Engineer: The target is an autophagy-related protein from Tupanvirus: MNKNKLTLGEKCIQIYPNKIPIIVNLKNINVTNFNNKFLVENDIEMSYVLVIIRRKIRIAHNESLCMFIGNNLVDSPDLVSTFYSKYKNQNDGCLHITVCKQNIFGK

The starting antibody Fv, numbered sequentially along each chain, is: VH: QVQLQESGPGLVKPSETLSLTCTVSGSSLSYYAFHWVRQPPGKGLEGLGVIFAGILEEYNSALMSRVTISKDNSKSQVSLKMSSLTAADTAVYYCARSSLLSNDQVWGQGTTVTVSS VL: DIQMTQSPSSLSASLGDRVTISCSASQGDSDYFNWYQQKPDGTVKLLIYYASKLASGVPSRFSGSGSGTDYTLTISSLQPEDIATYYCQQDDFDLWTFGGGTKLEIK

Backbone model:
């Protein structure tokens, strides 16, 4: 174990111990200069993360977004902390979320 | 109804760390963005940073600039820490709440910080 | 590095006058462009958001226009309570960037 190297998640938690480090991956959504790294409070619902993402990426107002963690659709109002405990990436200590448009399955 | 009140030291020495607190009444901290803005004497407004409803966006690392913004939901407080103070940091410091779902804003009255030996 | 150039820096006008204040962004195609009023006592409030929409409780004599890099605030008939300094601002998700301000005085 390399004790002198902290992952992104470990650095964030060392400075902000009550926050959840999140990495957001946009799938088939083109946004210039998207900063995909966030720290969220442990009491925030997953749905609110999507509210933030919509603001940042300026998609068409009539397009729906979906969130995934791996292959699992996020369709519940559970807290980010609940998903972090279950799905955090062990290599970087962050929760990886994929955001895509609802109609990505074809038209 | 919603009120924001800044508080902190009036006088701080160079090289020290400034700590300011914004106390929020009549509102929860959740689902809002909180900004810190300062105004040096005779000068314009200058944004210092934001905390988005529990989200702090940081490039590559949490080891960024001399400014740190945090919140404490149990105390209904948003905080600013600023290290390595100089006389150029003398200003009135404001906190402001904005909504991500609407465009209403609430500003504090400001608190004066003087950086002097 | 976005810079906001606001003009004029100061303005003296009579009651009932039409007042125009200009702001240019060095870069930007963000729709999140705001105007603020700061009263002499230091009180700050939002006047215009999304370039042209009036904030709640703002008199209809205030209007905003523009897009891209060039924006304008207009007061159609100057009132005594409009003595203030006016700021343009671009909301860039991570940071509010303000113009230099326009101090408005009434003769």
């Amino acid at each position: 174990m390399n004790k002198n190297k902290l992952t992104l998640g470990e650095k964030c938690i060392q400075i902000y111990p009550n926050k959840i480090p999140i990495i957001v991956n946009l799938k088939n959504i083109n946004v210039t200069n998207f900063n995909n790294k966030f720290l969220v409070e442990n009491d925030i619902e997953m749905s609110y993360v999507l509210v933030i993402i919509r603001r940042k990426i300026r998609i068409a107002h009539n397009e729906s977004l979906c969130m995934f963690i791996g292959n699992n659709l996020v369709d519940s109002p559970d807290l980010v902390s609940t998903f972090y405990s279950k799905y955090k990436n062990q290599n970087d200590g962050c929760l990886h979320i994929t955001v895509c448009k609802q109609n990505i399955f074809g038209k | 109804q919603v009120q924001l009140q800044e508080s902190g030291p009036g006088l701080v020495k160079p090289s020290e760390t400034l700590s300011l607190t914004c106390t929020v009444s009549g509102s929860s901290l959740s689902y809002y963005a909180f900004h810190w803005v300062r105004q040096p004497p005779g000068k314009g407004l200058e944004g210092l940073g934001v905390i988005f409803a529990g989200i702090l966006e940081e490039y590559n690392s949490a080891l960024m600039s001399r400014v740190t913004i945090s919140k404490d939901n149990s105390k209904s407080q948003v905080s600013l820490k600023m290290s390595s103070l100089t006389a150029a940091d003398t200003a009135v410091y404001y906190c402001a709440r904005s909504s991500l779902l609407s465009n209403d804003q609430v500003w504090g009255q400001g608190t004066t910080v003087t950086v002097s030996s | 590095d976005i810079q906001m150039t606001q003009s004029p820096s100061s303005l003296s006008a009579s009651l009932g006058d039409r007042v125009t204040i200009s702001c240019s962004a060095s870069q930007g195609d963000s729709d999140y462009f705001n105007w603020y009023q700061q009263k002499p006592d230091g009180t700050v409030k939002l006047l215009i958001y999304y370039a042209s929409k009036l904030a709640s409780g703002v008199p209809s004599r205030f209007s905003g226009s523009g897009s891209g890099t060039d924006y304008t605030l207009t007061i159609s008939s100057l009132q005594p309570e409009d003595i203030a300094t006016y700021y343009c601002q671009q909301d860039d998700f991570d940071l509010w960037t303000f113009g230099g301000g326009t101090k408005l005085e009434i003769k």

Analyst: All structures and binding effects discussed here are predicted rather than measured.

Engineer: Does VH Leu56 to Lys improve binding over the starting design?

Analyst: No, predicted binding declines. This CDR-H2 substitution trades a hydrophobic side chain for a charged one, but neither design has a reliable placement on the target, so contacts cannot explain the loss. The starting design remains our reference, the best so far.

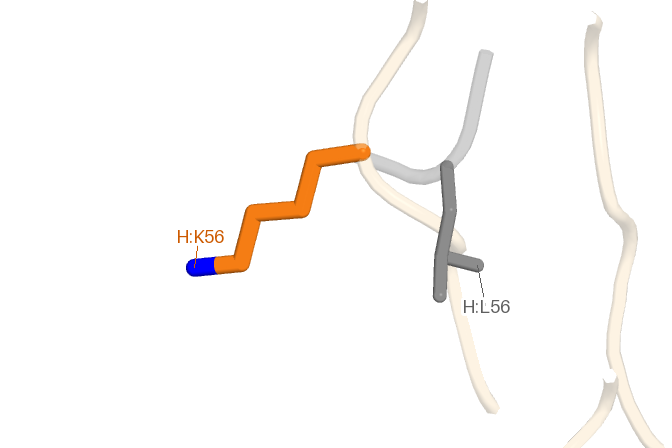
VH Leu56 to Lys, with the old side chain gray and the new one orange; target residues, blue in other close-ups, are too distant to appear. Dashes in these pictures mark polar contacts in a single prediction; the discussion ignores those that don't recur across predictions.

Engineer: True or false: VH Ala53 to Phe strengthens binding.

Analyst: False; predicted binding is essentially unchanged. With or without the aromatic ring in CDR-H2, the binding geometry is uncertain. Ala stays.

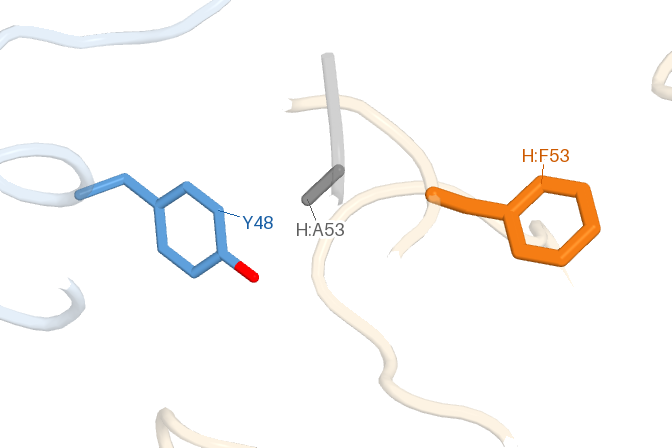
VH Ala53 to Phe, with target Tyr48.

Engineer: Characterise the outcome of VH Ile55 to Trp.

Analyst: Impaired binding is predicted. The bulky indole may fit this CDR-H2 position less well than Ile, though there is no dependable complex in which to check that.

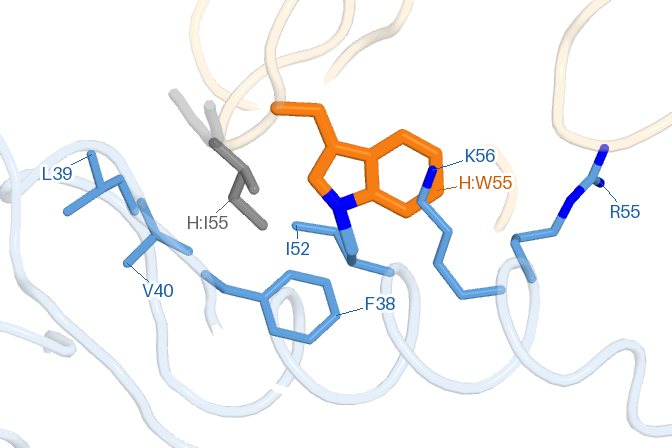
VH Ile55 to Trp, with target Phe38, Val40 and Ile52 among its neighbours.

Engineer: Does VL Asp31 to Ser improve on the reference?

Analyst: Yes, predicted binding improves, and the antibody now adopts a well-defined position. In CDR-L1, Ser31 rests against target Ala60 and His61 and hydrogen-bonds to both the backbone and side chain of that histidine. A small, neutral hydroxyl can donate as well as accept hydrogen bonds, which may suit this loop better than a carboxylate. This variant becomes the reference.

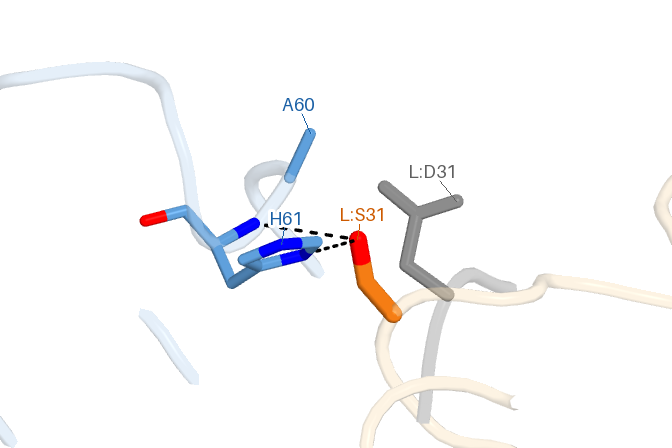
VL Asp31 to Ser, with target Ala60 and His61.

Engineer: True or false: VH Gly54 to Ala strengthens binding.

Analyst: False; computed binding is about the same. This CDR-H2 residue keeps its backbone-to-backbone hydrogen bond with target Glu41 and gains packing against target Ile44 and Tyr48. However, VH Ala53 loses its backbone hydrogen bond to that tyrosine, perhaps cancelling the gain. The reference keeps Gly.

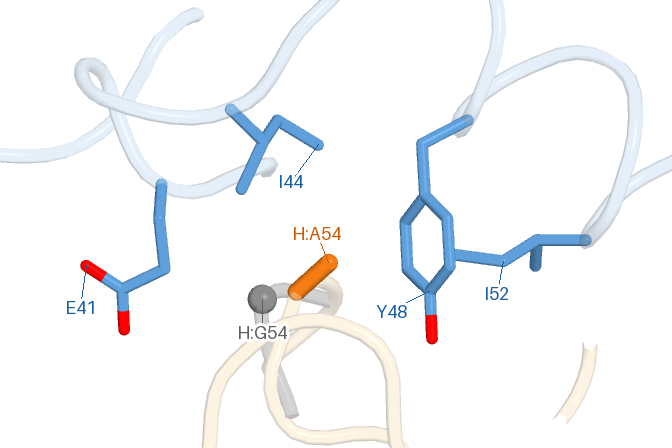
VH Gly54 to Ala, with target Glu41, Ile44, Tyr48 and Ile52.

Engineer: How would you characterise VH Ile55 to Gly?

Analyst: Greatly impaired binding, by prediction. Ile55 lies against target Val40 on a strand and Ile52 on a helix. Gly has no side chain to span that hydrophobic surface and may also loosen the loop. The variant can no longer be placed reliably.

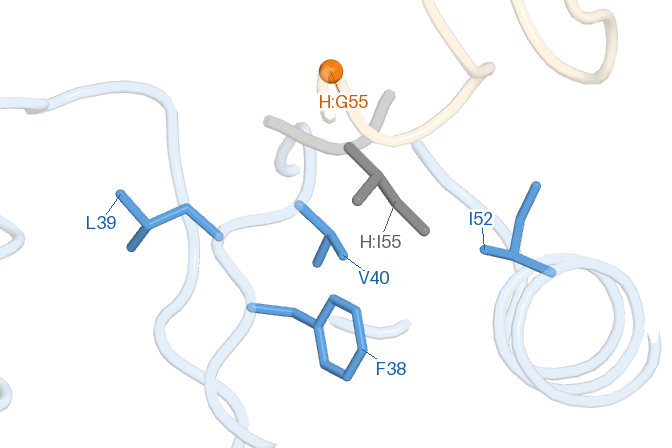
VH Ile55 to Gly, with target Phe38, Leu39, Val40 and Ile52.

Engineer: Compared with the reference, does VL Tyr32 to Pro bind better?

Analyst: No, modelled binding declines. This CDR-L1 tyrosine contacts target Arg58 and Ile59 and hydrogen-bonds to the Ile59 backbone. Pro has neither an aromatic ring nor a hydrogen-bond donor, which may be why the complex becomes uncertain.

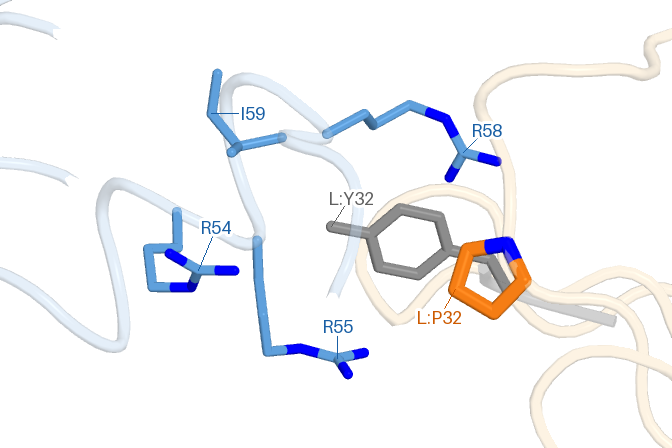
VL Tyr32 to Pro, with target Arg54, Arg55, Arg58 and Ile59.

Engineer: True or false: VL Tyr32 to Glu strengthens binding.

Analyst: False; predicted binding gets much weaker, and no clear binding mode emerges. An acid might seem a natural partner for target Arg58, but charge apparently cannot replace the tyrosine's packing and its hydrogen bond to target Ile59.

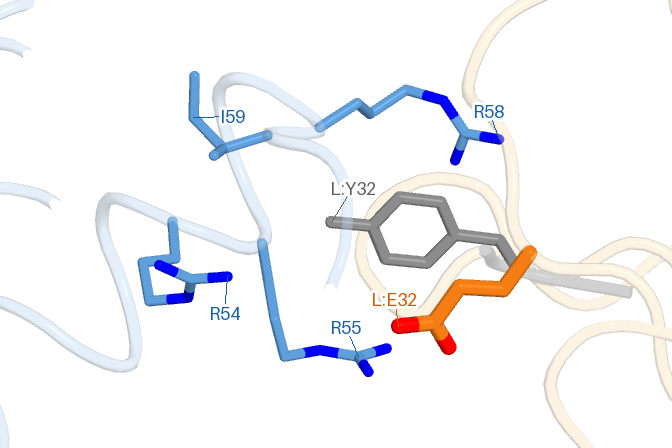
VL Tyr32 to Glu, with target Arg54, Arg55, Arg58 and Ile59.

Engineer: Characterise the outcome of VH Ser98 to Glu.

Analyst: Greatly improved binding is predicted. Ser98 in CDR-H3 makes no consistent target contact, whereas the longer, negatively charged Glu forms a salt bridge with Arg55 on the target helix. VH Phe52 also settles against that arginine, and the backbones of VH Tyr31 and Tyr32 gain hydrogen bonds to target Tyr48.

VH Ala53 loses its bond to that tyrosine, and VH Leu100 and VL Phe93 lose contact with target Ile52, but securing the arginine seems to outweigh this. The reference now carries VH Glu98 and VL Ser31.

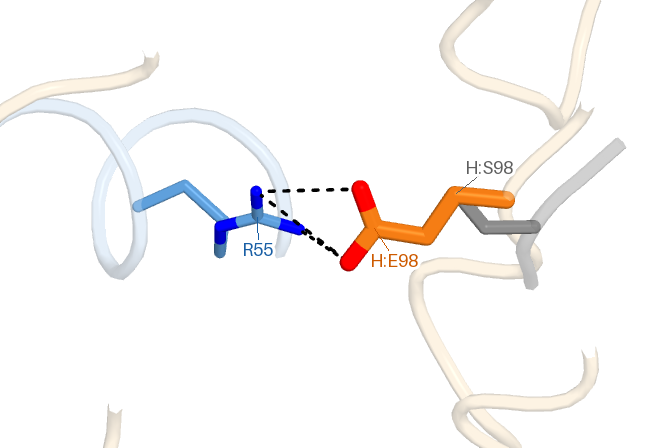
VH Ser98 to Glu, with target Arg55.

Engineer: Does VL Tyr32 to Ser improve on this reference?

Analyst: No, predicted binding falls sharply, and the antibody's placement becomes doubtful. Ser retains a hydroxyl but probably lacks the reach and surface to engage target Arg58 and Ile59. As with Pro and Glu, the missing ring is a likely cause.

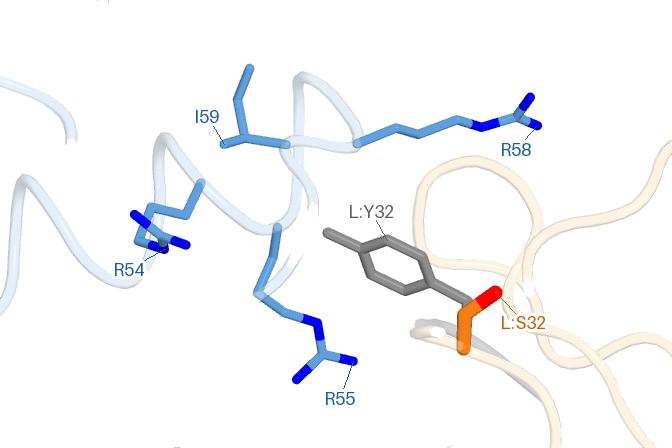
VL Tyr32 to Ser, with target Arg54, Arg55, Arg58 and Ile59.

Engineer: True or false: VH Tyr31 to Phe strengthens binding.

Analyst: False; computed binding gets weaker. This CDR-H1 ring still meets target Ile44 and Tyr48, but the hydrogen bond to the target Asp43 backbone disappears, as does the one from the residue's own backbone to Tyr48. Only the hydroxyl is removed, so it probably helps hold the loop in position.

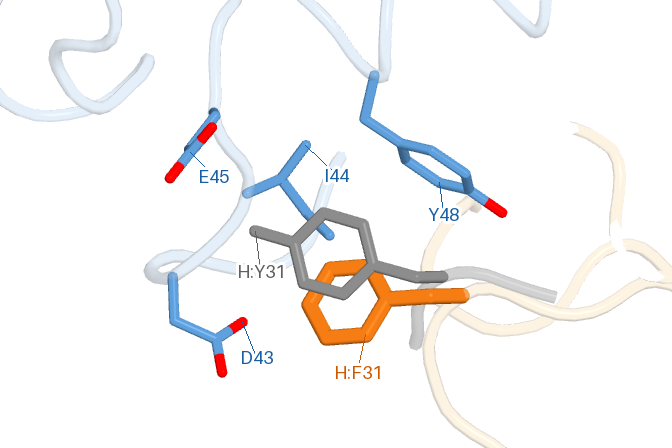
VH Tyr31 to Phe, with target Asp43, Ile44, Glu45 and Tyr48.

Engineer: What is the outcome of VL Tyr50 to Glu?

Analyst: Impaired binding, in the prediction. Tyr50 in CDR-L2 leans on target His61, which Glu only grazes, and VL Ser31 loses its packing with target Ala60. A new contact between VH Tyr59 and target Leu39 apparently does not compensate. The histidine seems better served by a broad ring than by a flexible acid.

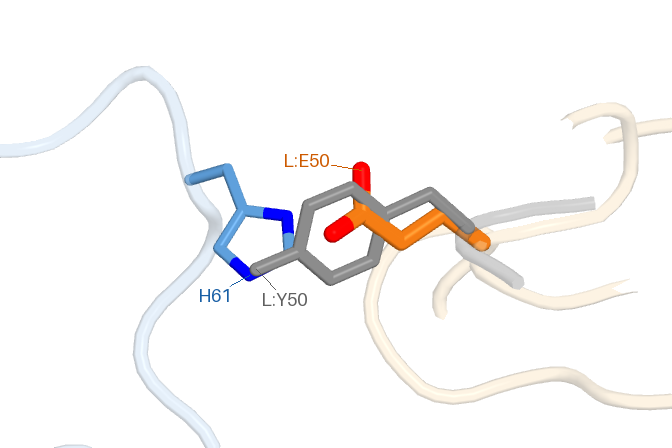
VL Tyr50 to Glu, with target His61.

Engineer: Does VH Gly54 to Ala, made on the current reference, improve binding?

Analyst: Yes, predicted binding improves greatly. Ala again keeps the backbone bond with target Glu41 and adds packing against target Ile44 and Tyr48, while VH Leu100 regains target Ile52. Two hydrogen bonds go: VH Tyr31 to the target Asp43 backbone, and the VH Tyr32 backbone to target Tyr48.

Only VH Glu98 distinguishes this from the earlier Ala variant, so the methyl group's value appears to depend on it. Perhaps the gain now shows because the VH Ala53 bond that Ala previously cost is already gone. This variant becomes the reference.

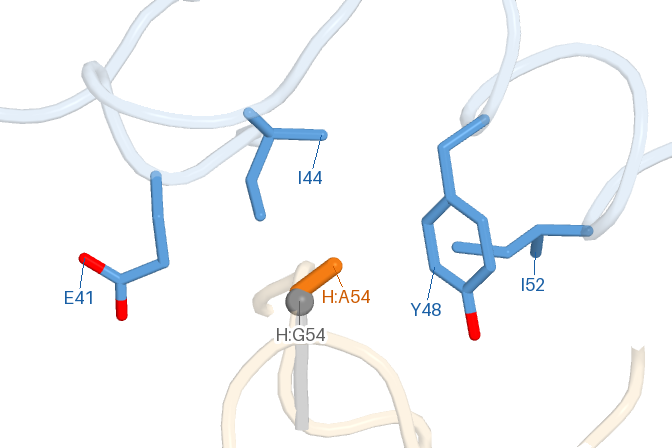
VH Gly54 to Ala, with target Glu41, Ile44, Tyr48 and Ile52.

Engineer: True or false: VH Glu58 to Asp strengthens binding.

Analyst: False; modelled binding is essentially unchanged. Glu58 in CDR-H2 has no lasting target contact, and the shorter Asp only brushes target Asn35 and Lys37. Neither acid appears to contribute much, and Glu stays.

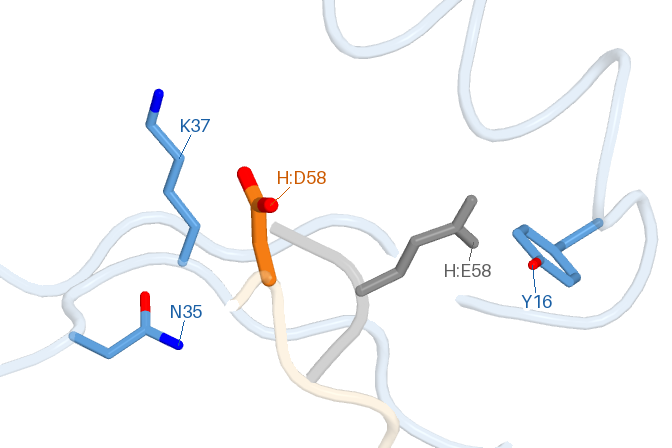
VH Glu58 to Asp, with target Tyr16, Asn35 and Lys37.

Engineer: Characterise VH Ile55 to Gly on this reference.

Analyst: Severely impaired binding is predicted. Ile55 now touches target Phe38 as well as Val40 and Ile52, and without it the complex is again poorly defined. The gains elsewhere do not seem to make this hydrophobic anchor dispensable.

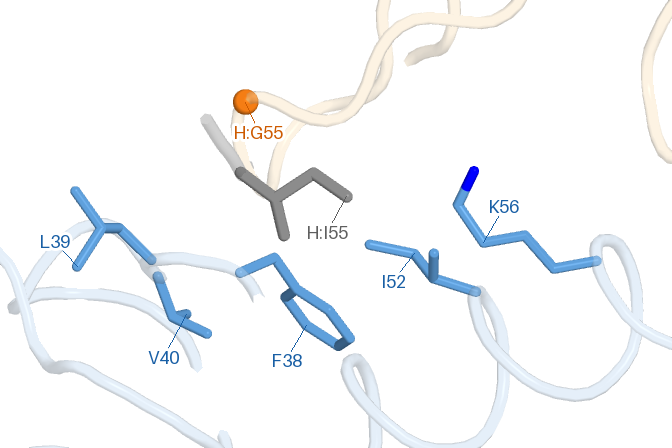
VH Ile55 to Gly, with target Phe38, Leu39, Val40, Ile52 and Lys56.

Engineer: Does VL Phe93 to Arg bind better than the reference?

Analyst: No, predicted binding is on a par. Phe93 in CDR-L3 sits against target Ile57 and Arg58. Arg keeps the Arg58 contact and exchanges the other for a hydrogen bond to the target Thr32 backbone, while VH Leu101 loses its packing with target Tyr48. The trade looks roughly even, and Phe stays.

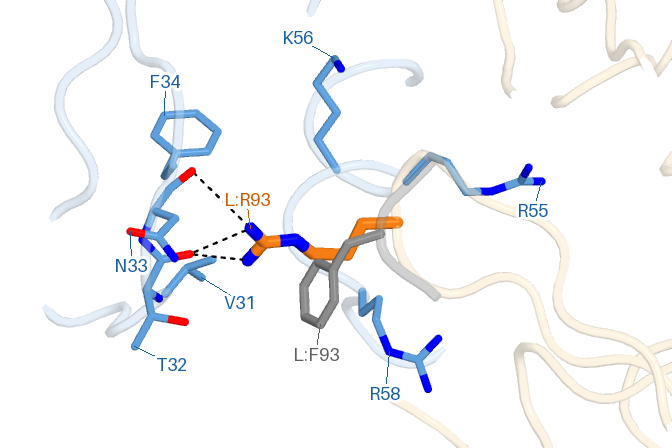
VL Phe93 to Arg, with target residues including Thr32 and Arg58.

Engineer: True or false: VH Ile55 to Thr strengthens binding.

Analyst: False; predicted binding gets much weaker. Close packing with target Phe38, Val40 and Ile52 gives way to glancing contacts with target Lys19, Leu39, Val40 and Ile52, and VH Leu100 also loses Ile52. Thr is branched like Ile, but smaller and polar. Taken with Gly and Trp, this suggests that both size and hydrophobicity matter.

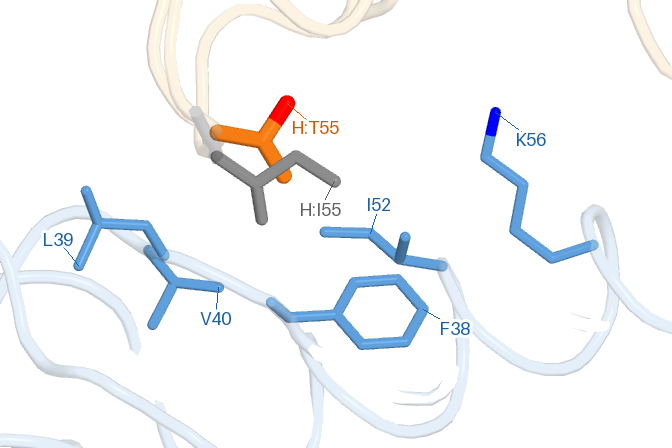
VH Ile55 to Thr, with target Phe38, Leu39, Val40, Ile52 and Lys56.

Engineer: Which design is best overall?

Analyst: The one combining VL Asp31 to Ser, VH Ser98 to Glu and VH Gly54 to Ala. It has a confidently modelled interface and is predicted to bind far better than the starting design.

Its sequence is: VH: QVQLQESGPGLVKPSETLSLTCTVSGSSLSYYAFHWVRQPPGKGLEGLGVIFAAILEEYNSALMSRVTISKDNSKSQVSLKMSSLTAADTAVYYCARESLLSNDQVWGQGTTVTVSS VL: DIQMTQSPSSLSASLGDRVTISCSASQGDSSYFNWYQQKPDGTVKLLIYYASKLASGVPSRFSGSGSGTDYTLTISSLQPEDIATYYCQQDDFDLWTFGGGTKLEIK

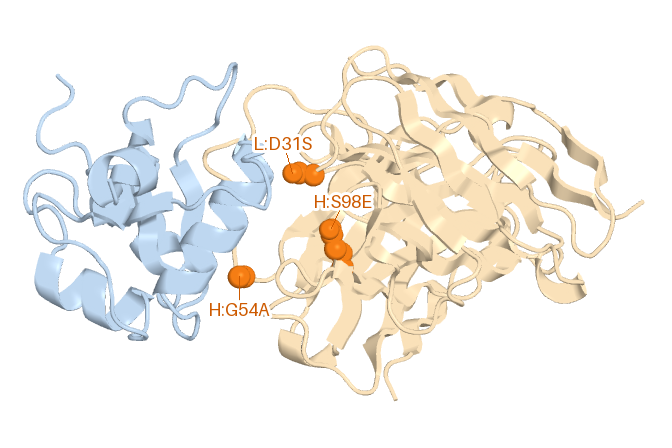
The final complex, with the target pale blue, the binder pale orange and the side chains that differ from the start as orange spheres.

Engineer: What does this target want from a binder?

Analyst: The predictions favour a medium-sized hydrophobic side chain, Ile, at VH 55 against target Phe38, Val40 and Ile52, and Glu at VH 98 to pair with target Arg55. With that salt bridge present, they favour the small methyl group of VH Ala54 against target Ile44 and Tyr48, alongside VH Tyr31 with its hydroxyl intact. Along the target loop from Arg58 to His61, they favour tyrosines at VL 32 and 50 and a small hydrogen-bonding Ser at VL 31.

The modelled interface also pairs the backbones of VH Leu56 and target Leu39, and forms salt bridges from VL Asp91 to target Arg55 and from VH Glu57 and VL Asp94 to target Lys56, though no variant tests those acids. VH 58 and VL 93 each tolerate the one substitution tried.

The predictions argue most strongly against shrinking VH Ile55 or removing the ring of VL Tyr32. They also disfavour Trp at VH 55, Lys at VH 56, Phe at VH 31 and Glu at VL 50. Added negative charge appears to help where an unengaged position can reach a basic residue, but not where it displaces a well-packed tyrosine.